# Nanobody edits against a Saccharibacillus DUF4258 protein

The target was a DUF4258 domain-containing protein from Saccharibacillus.

Target sequence: MIKSGGVDSEVIAAHLKEALEQNRLLLTERAERDMERAHFDDEMLSEFLRTPRRIDKYEGRRDNGCSYILYGVRTTRAVVSVHDGYVTLVCLKHNPFPAVG

Starting nanobody, numbered sequentially: EVQLVESGGGVVQPGRSLRLSCAASGFFFGSYEMHWVRQAPGKGLEWIGNIQPYGTTNYNPSLKSLVTISRDDSTNTLYLQMNSLRAEDTAIYYCARGGAYDSKSTSDPGELKYWGKGTLVTVSS

A model of the two together, with the target as the first chain:
Amino acid sequence: MIKSGGVDSEVIAAHLKEALEQNRLLLTERAERDMERAHFDDEMLSEFLRTPRRIDKYEGRRDNGCSYILYGVRTTRAVVSVHDGYVTLVCLKHNPFPAVG
Amino acid sequence: EVQLVESGGGVVQPGRSLRLSCAASGFFFGSYEMHWVRQAPGKGLEWIGNIQPYGTTNYNPSLKSLVTISRDDSTNTLYLQMNSLRAEDTAIYYCARGGAYDSKSTSDPGELKYWGKGTLVTVSS
């Protein structure tokens, strides 16, 4: 079960999967740099978006209510925007090394 | 790795139409601005146009009435439709990947980093 902070996480999770299936995933320049720095390739991104552990509403200063923060394994976190059947990956943080213990 | 492979080139008669394809792999195709560029024998690179992730197209004004760029994100394929071909349209035609969805758009081929090997179109009687 995916938990949410006041958002229907099942609806958002469905949007993430649909965007992947329909080739409607958009990457910002910031997201590309974040992935490169973290050694986080396209396959890892696809897996993360299919199975997020937690989805919360993201309340960034420039957010107009369409943004979410996704949490995954190994402290992976990402901000996405969901609109018009597209999902935009805004930024990502991932530890490229396995956690000790 | 980013791969772009053009196809559909060949010898065509003046006045005919031709559709070129570019098969893309190794990246989320739908996220990127895609370009067509050509190089006639002995000439520099000439930008033909681009197509953005949402499908908005921009064309070199001198070619706008003769070409149409389209994309099929489900098959990772970029297309160039060329009509009313003339001898001066003889060139190597290249597919190139532009910037991410939120990158500043360009019409300068010198700013493009990822290119196919090209496909030759010869317009001849």

All structures and outcomes came from comparing computed models, not from measurements.

## CDR2 and its neighboring loops

Step 1 changed binder glutamate 33 to threonine and tyrosine 54 to leucine. Glu33 had no stable contact, while Tyr54 in CDR2 lay against target Leu26 and Tyr86. Versus the start, this variant was predicted to be the stronger binder, and it became the reference for further edits. Thr33 made no stable contact either, Leu54 kept only Tyr86, and binder Tyr101 gained a backbone hydrogen bond with target Leu27 while leaving Thr28.

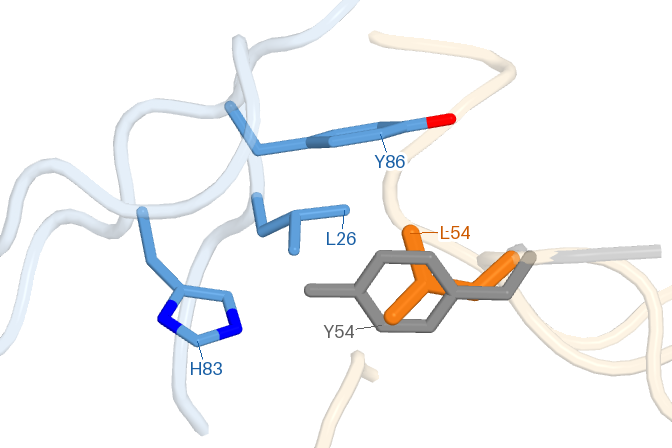
Tyrosine 54 (old, gray) to leucine (new, orange), with target Leu26, His83 and Tyr86 in blue. These views use one predicted model apiece and draw its polar contacts as dashes; the description keeps to bonds found in a majority of the models.

Step 2 changed glycine 30 to tyrosine in CDR1 and tyrosine 101 to glutamine in CDR3. Gly30 grazed target Asn23, Leu25 and Leu26, and the Tyr101 ring rested on Leu26 and Thr88. The binder was expected to grip far more loosely than the reference. No reliable pose emerged, perhaps through crowding at 30 or lost ring packing at 101.

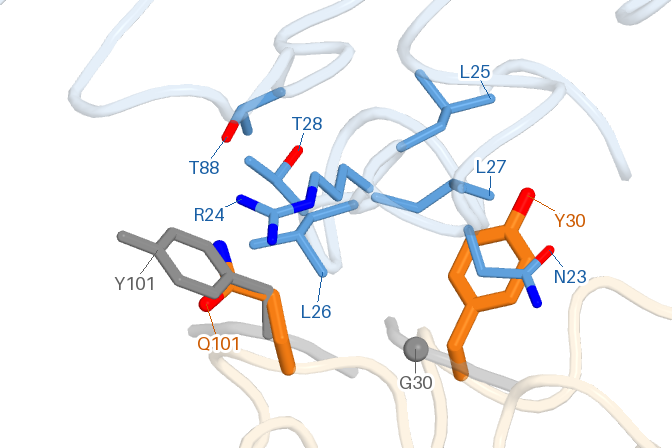
Glycine 30 to tyrosine and tyrosine 101 to glutamine, near target Asn23, Leu26 and Thr88.

Step 3 changed phenylalanine 28 to glutamine and aspartate 102 to leucine. Phe28 sat among target Leu25, Leu27, Asp42 and Leu45, while Asp102 touched Thr28 and hydrogen-bonded to the Glu29 backbone. The predicted result was a large loss of binding. The binder could not be placed with confidence. A polar amide plausibly suited the leucine patch poorly, although neither edit was isolated.

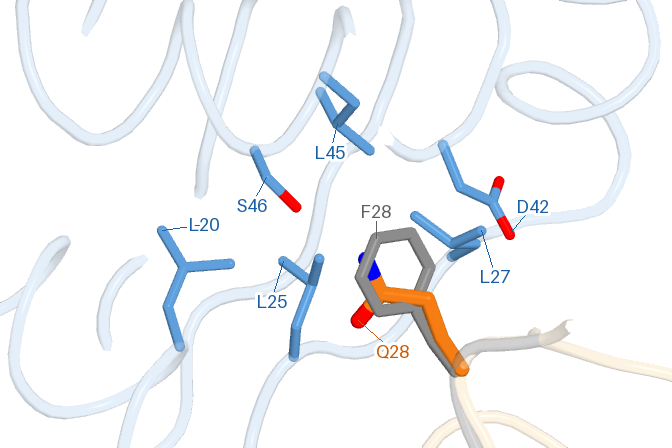
Phenylalanine 28 to glutamine, overlaid on the reference pose near target Leu25, Leu27, Asp42 and Leu45.

Step 4 changed glycine 26 to lysine and leucine 54 to valine. Gly26 skimmed target Asp42, and Leu54 touched Tyr86. Together the edits impaired modelled binding. Both contacts persisted, with no salt bridge from the lysine, but binder Ser103 lost target Glu29. The contacts did not show which edit was responsible.

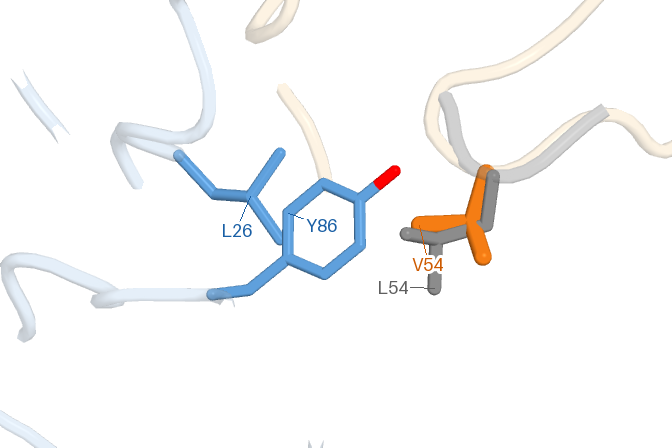
Leucine 54 to valine, with target Leu26 and Tyr86.

## CDR3 at target Glu29, CDR2 at target Tyr86

Step 5 changed alanine 100 to proline and serine 103 to alanine. Ala100 only brushed target Leu27, Thr28, Glu29 and Glu32, and Ser103 hydrogen-bonded to Glu29. The complex was predicted to be tighter, making this the reference. Pro100 settled against Thr28, Glu29 and Glu32, Ala103 touched Glu29 without the hydrogen bond, and binder Ser31 gained a bond to the target Leu25 backbone. Proline may have filled space and stiffened the loop, but Ala103 could share the credit.

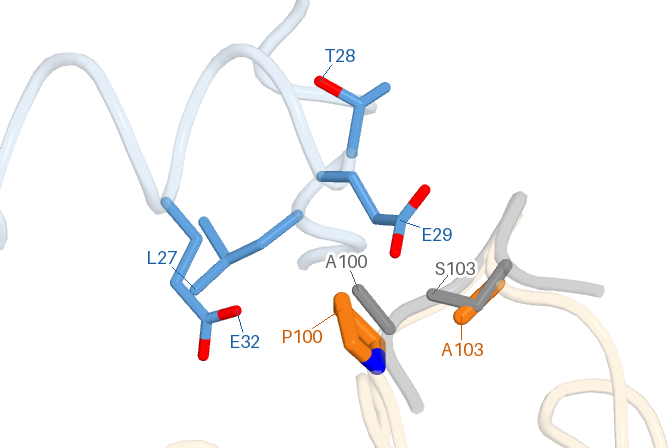
Alanine 100 to proline and serine 103 to alanine, with target Thr28, Glu29 and Glu32.

Step 6 changed leucine 54 to tyrosine, beside target Tyr86, and proline 100 to alanine, beside Thr28, Glu29 and Glu32. Once both edits were made, the computed interaction was undermined. Tyr54 regained target Leu26, but Ala100 held only Glu29, and binder Ser31 lost its Leu25 bond and Leu27 packing.

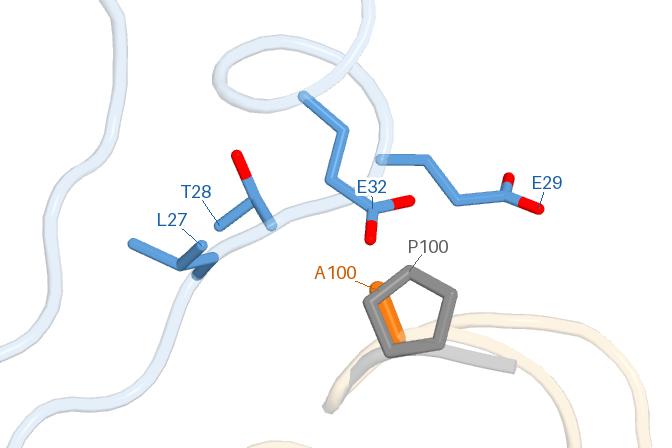
Proline 100 to alanine, with target Thr28, Glu29 and Glu32.

Step 7 changed phenylalanine 29 to leucine and proline 100 to tyrosine. Phe29 scarcely reached target Asn23, whereas Pro100 lay against Thr28, Glu29 and Glu32. Versus the reference, this was predicted to be a much weaker binder. It had no dependable pose, possibly because tyrosine was too bulky at 100.

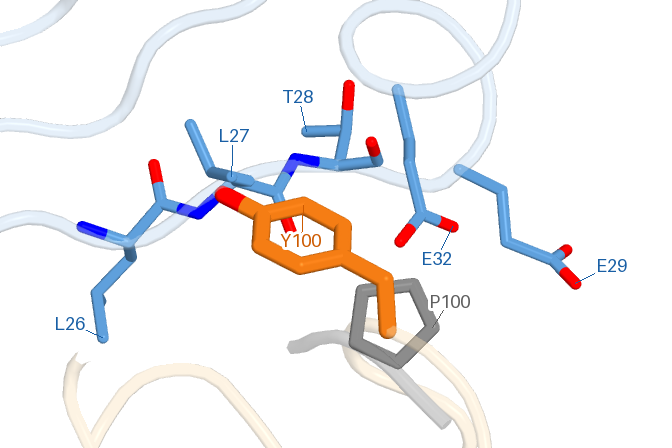
Proline 100 to tyrosine, overlaid on the reference pose near target Thr28, Glu29 and Glu32.

Step 8 changed only leucine 54 to tyrosine, at the contact with target Tyr86. The binder was expected to grip more loosely. Tyr54 added target Leu26, yet binder Ser31 lost the same contacts as in step 6, so this edit alone could account for those losses. The larger ring may have nudged CDR1 off the target strand.

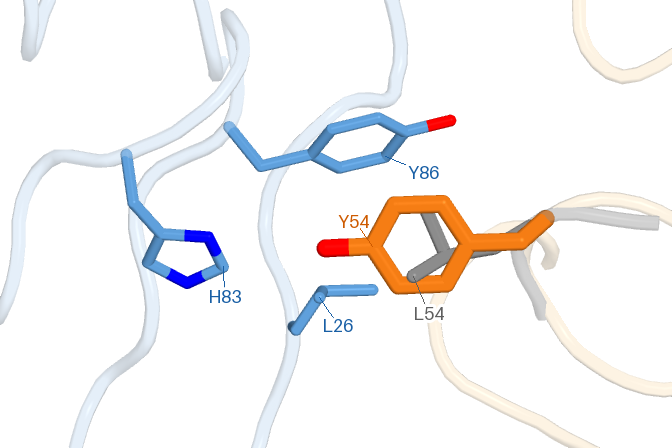
Leucine 54 to tyrosine, with target Leu26, His83 and Tyr86.

Step 9 changed aspartate 102 to threonine. Asp102 touched target Thr28 and bonded to the Glu29 backbone, close to that residue's negative charge. The result was a predicted loss of binding. Thr102 kept both contacts and removed the like-charge pairing, but binder Ser31 lost its bond to target Leu25. The local contacts did not explain the preference for aspartate.

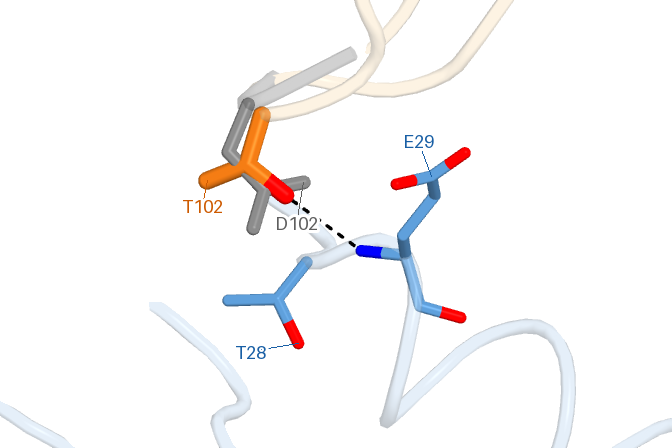
Aspartate 102 to threonine, with target Thr28 and Glu29.

Step 10 changed leucine 54 to lysine, again where leucine met target Tyr86. The edit improved modelled binding and joined the reference. Lys54 also leaned on Tyr86, so the contacts offered no explanation. Lysine can lay its hydrocarbon stem along a ring while keeping its charge in water, which may have helped.

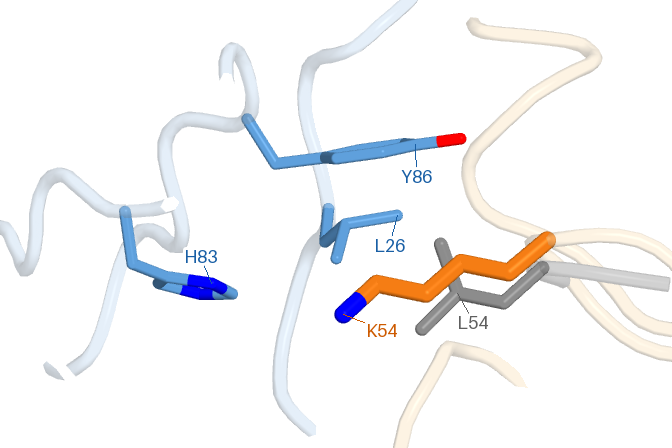
Leucine 54 to lysine, with target Leu26, His83 and Tyr86.

## Along the target from Asn23 to Glu32

Step 11 changed glycine 30 to serine and tyrosine 101 to isoleucine. The Gly30 backbone by now bonded to target Asn23, and Tyr101 covered Leu26 and Thr88. The complex was predicted to be far looser. Ser30 bonded to the target backbone at Asn23 and Leu25, but binder Ser31 lost its bond to Leu27 and framework Asn76 its bond to Asn23. Ile101 no longer reached Thr88. The new bonds may have come at the expense of existing ones.

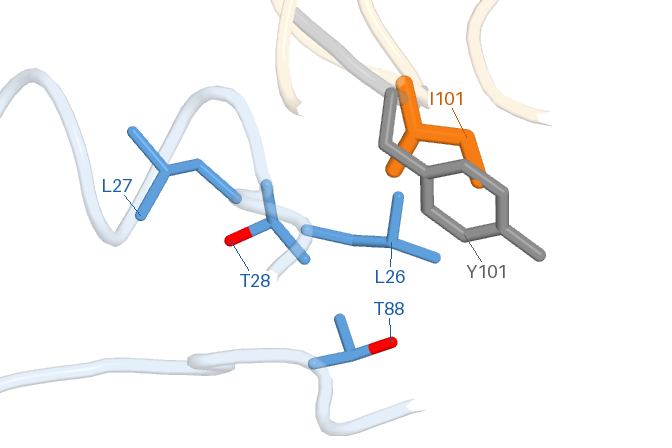
Tyrosine 101 to isoleucine, with target Leu26, Leu27 and Thr88.

Step 12 changed phenylalanine 29 to glutamine and proline 100 to tyrosine. Phe29 grazed target Asn23, while Pro100 touched Leu27, Thr28, Glu29 and Glu32. The computed interaction was severely undermined. As in step 7, no trustworthy pose appeared, casting suspicion on Tyr100, although both variants also lacked Phe29.

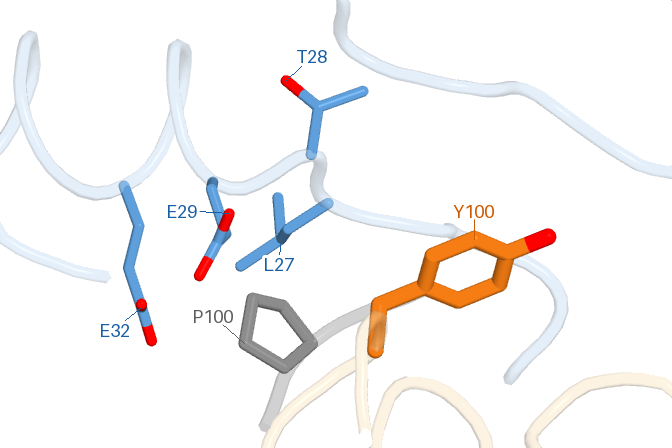
Proline 100 to tyrosine, overlaid on the reference pose near target Leu27, Glu29 and Glu32.

Step 13 changed lysine 54 to phenylalanine, at target Tyr86, and proline 100 to serine, at those same four target residues. This was predicted to be a much weaker binder than the reference. Phe54 added target Leu26, as tyrosine had. Ser100 made only a hydrogen bond to target Glu32, which lost its salt bridge with binder Arg97.

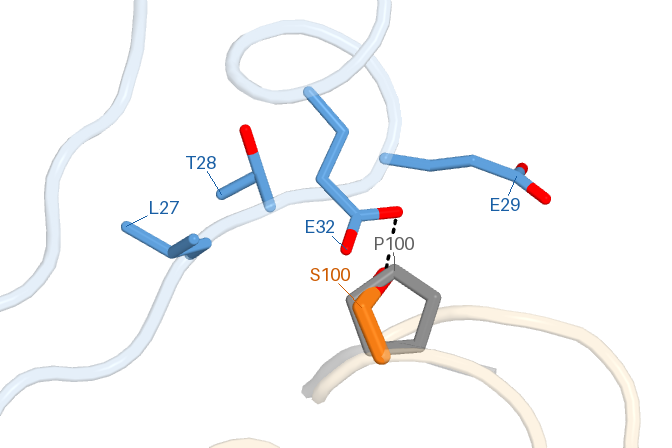
Proline 100 to serine, with target Leu27, Thr28, Glu29 and Glu32.

Step 14 changed proline 100 to serine alone, removing the same ring contacts. The binder was expected to grip about as tightly as the reference, which kept proline. Ser100 both bonded to and pressed against target Glu32, perhaps offsetting the lost packing and Arg97 salt bridge. This pointed to Phe54 as the main liability in step 13, at least alongside serine.

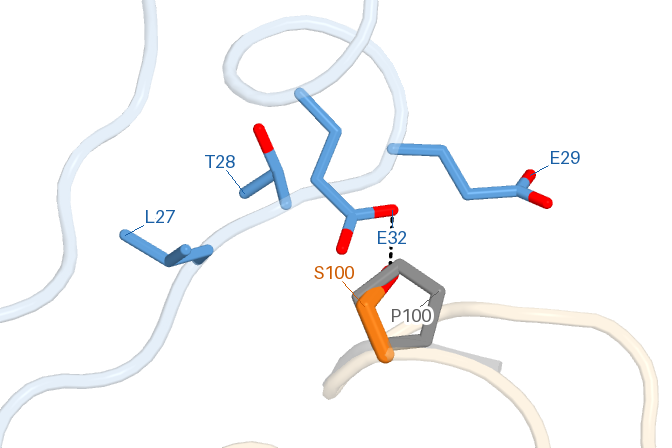
Proline 100 to serine, beside target Leu27, Thr28, Glu29 and Glu32.

Step 15 changed tyrosine 101 to leucine and aspartate 102 to threonine. Tyr101 spanned target Leu26 and Thr88, and Asp102 engaged Thr28 and Glu29. The predicted result was a large loss of binding. Thr102 kept its contacts, and Leu101 kept Leu26 and the backbone bond to Leu27 but missed Thr88. Since Thr102 alone had cost less in an earlier background, the ring's reach probably mattered.

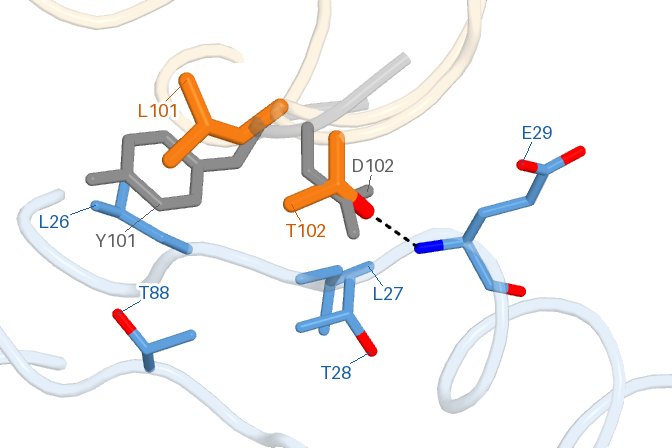
Tyrosine 101 to leucine and aspartate 102 to threonine, with target Leu26, Glu29 and Thr88.

## CDR1 and the adjoining CDR3 contact

Step 16 changed phenylalanine 28 to leucine and proline 100 to lysine. Phe28 lay against target Leu25, Asp42 and Leu45, and Pro100 against Leu27 to Glu29 and Glu32. The pair impaired modelled binding. Lys100 formed a salt bridge with target Asp42, but Leu28 held only Asp42, losing both leucines. The added polar contacts apparently did not repay the lost hydrophobic packing.

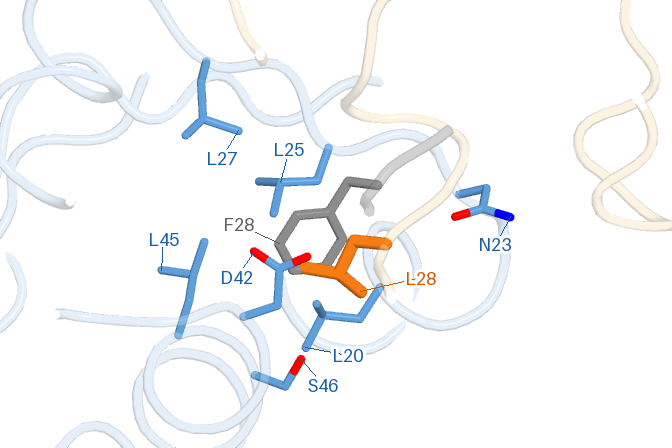
Phenylalanine 28 to leucine, with target Leu25, Asp42 and Leu45.

Step 17 changed phenylalanine 29 to histidine and tyrosine 32 to aspartate. Phe29 brushed target Asn23, while Tyr32 touched Leu27 and hydrogen-bonded to Glu32. The complex was predicted to be far looser. Its pose was uncertain. Repulsion between binder Asp32 and target Glu32 was a plausible cause, as was losing Phe29.

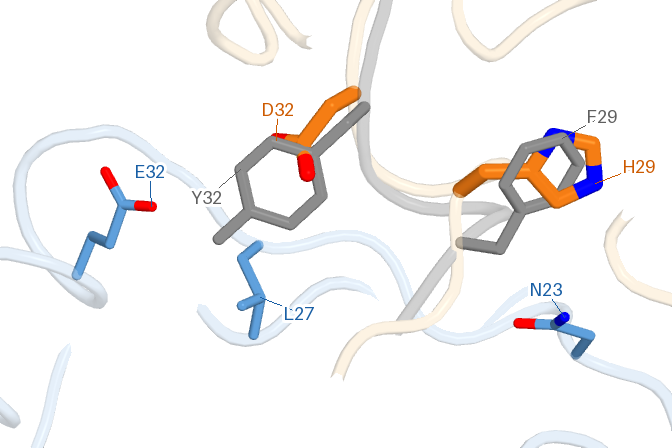
Phenylalanine 29 to histidine and tyrosine 32 to aspartate, overlaid on the reference pose near target Asn23, Leu27 and Glu32.

Step 18 changed glycine 26 to glutamine and glycine 30 to phenylalanine. Gly26 skimmed target Asp42, and Gly30 bonded to Asn23. The computed interaction was greatly weakened. Gln26 stayed peripheral, while Phe30 spread over target Asn23 to Leu26 and Tyr86 but gave up the backbone bond. Binder Ser31 and Tyr32 lost their packing against target Leu27, suggesting that the bulk displaced the loop.

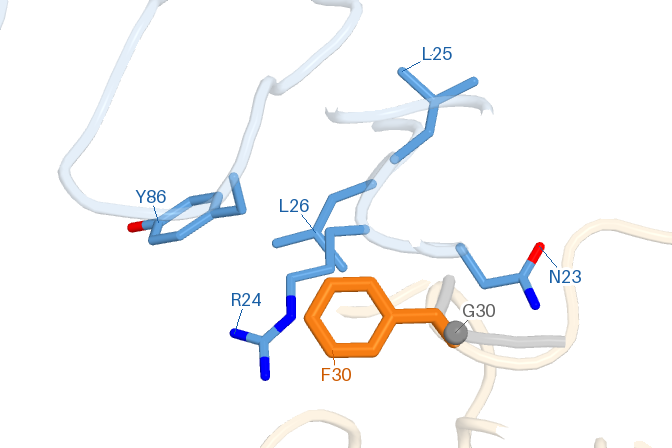
Glycine 30 to phenylalanine, with target Asn23 to Leu26 and Tyr86.

Step 19 changed tyrosine 32 to histidine and proline 100 to leucine. Both old residues touched target Leu27 and Glu32. Versus the reference, this was predicted to be the weaker binder. His32 made no lasting contact, perhaps being too short, Leu100 missed target Thr28, and binder Arg97 lost its salt bridge.

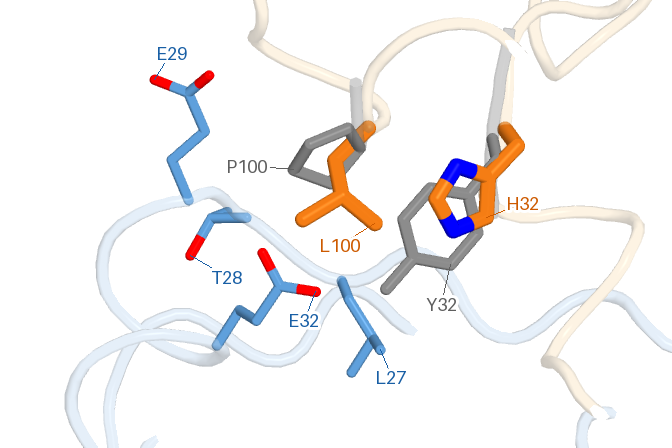
Tyrosine 32 to histidine and proline 100 to leucine, with target Leu27, Thr28 and Glu32.

## The whole interface

The best design came from step 10 and carried Thr33, Lys54, Pro100 and Ala103. Its predicted binding was far better than the start's, with moderate confidence in the modelled interface.

Final sequence: EVQLVESGGGVVQPGRSLRLSCAASGFFFGSYTMHWVRQAPGKGLEWIGNIQPKGTTNYNPSLKSLVTISRDDSTNTLYLQMNSLRAEDTAIYYCARGGPYDAKSTSDPGELKYWGKGTLVTVSS

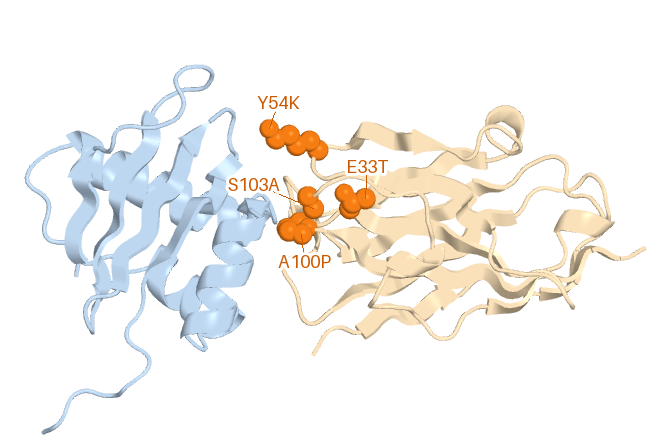
The final complex, with the target pale blue, the binder pale orange and side chains differing from the start as orange spheres.

The predictions favored keeping three aromatic binder residues: Phe28 on target Leu25 and Leu45, Tyr32 at Leu27 and Glu32, and Tyr101 across Leu26 and Thr88. They also favored Phe29 and Gly30, beside the hydrogen bonds from Ser31 to the target strand, although all this evidence came from paired edits.

Against target Tyr86, they preferred lysine at binder position 54 to leucine, and leucine to tyrosine. Near target Glu29 and Glu32, they favored a compact proline or serine at 100, alongside Ala103, and aspartate over threonine at 102. The things to avoid were aromatic rings at 54 or 100, a side chain at 30 and an acid at 32. Extra contacts did not improve predicted binding when they came with a loss of CDR1's existing hold on the strand.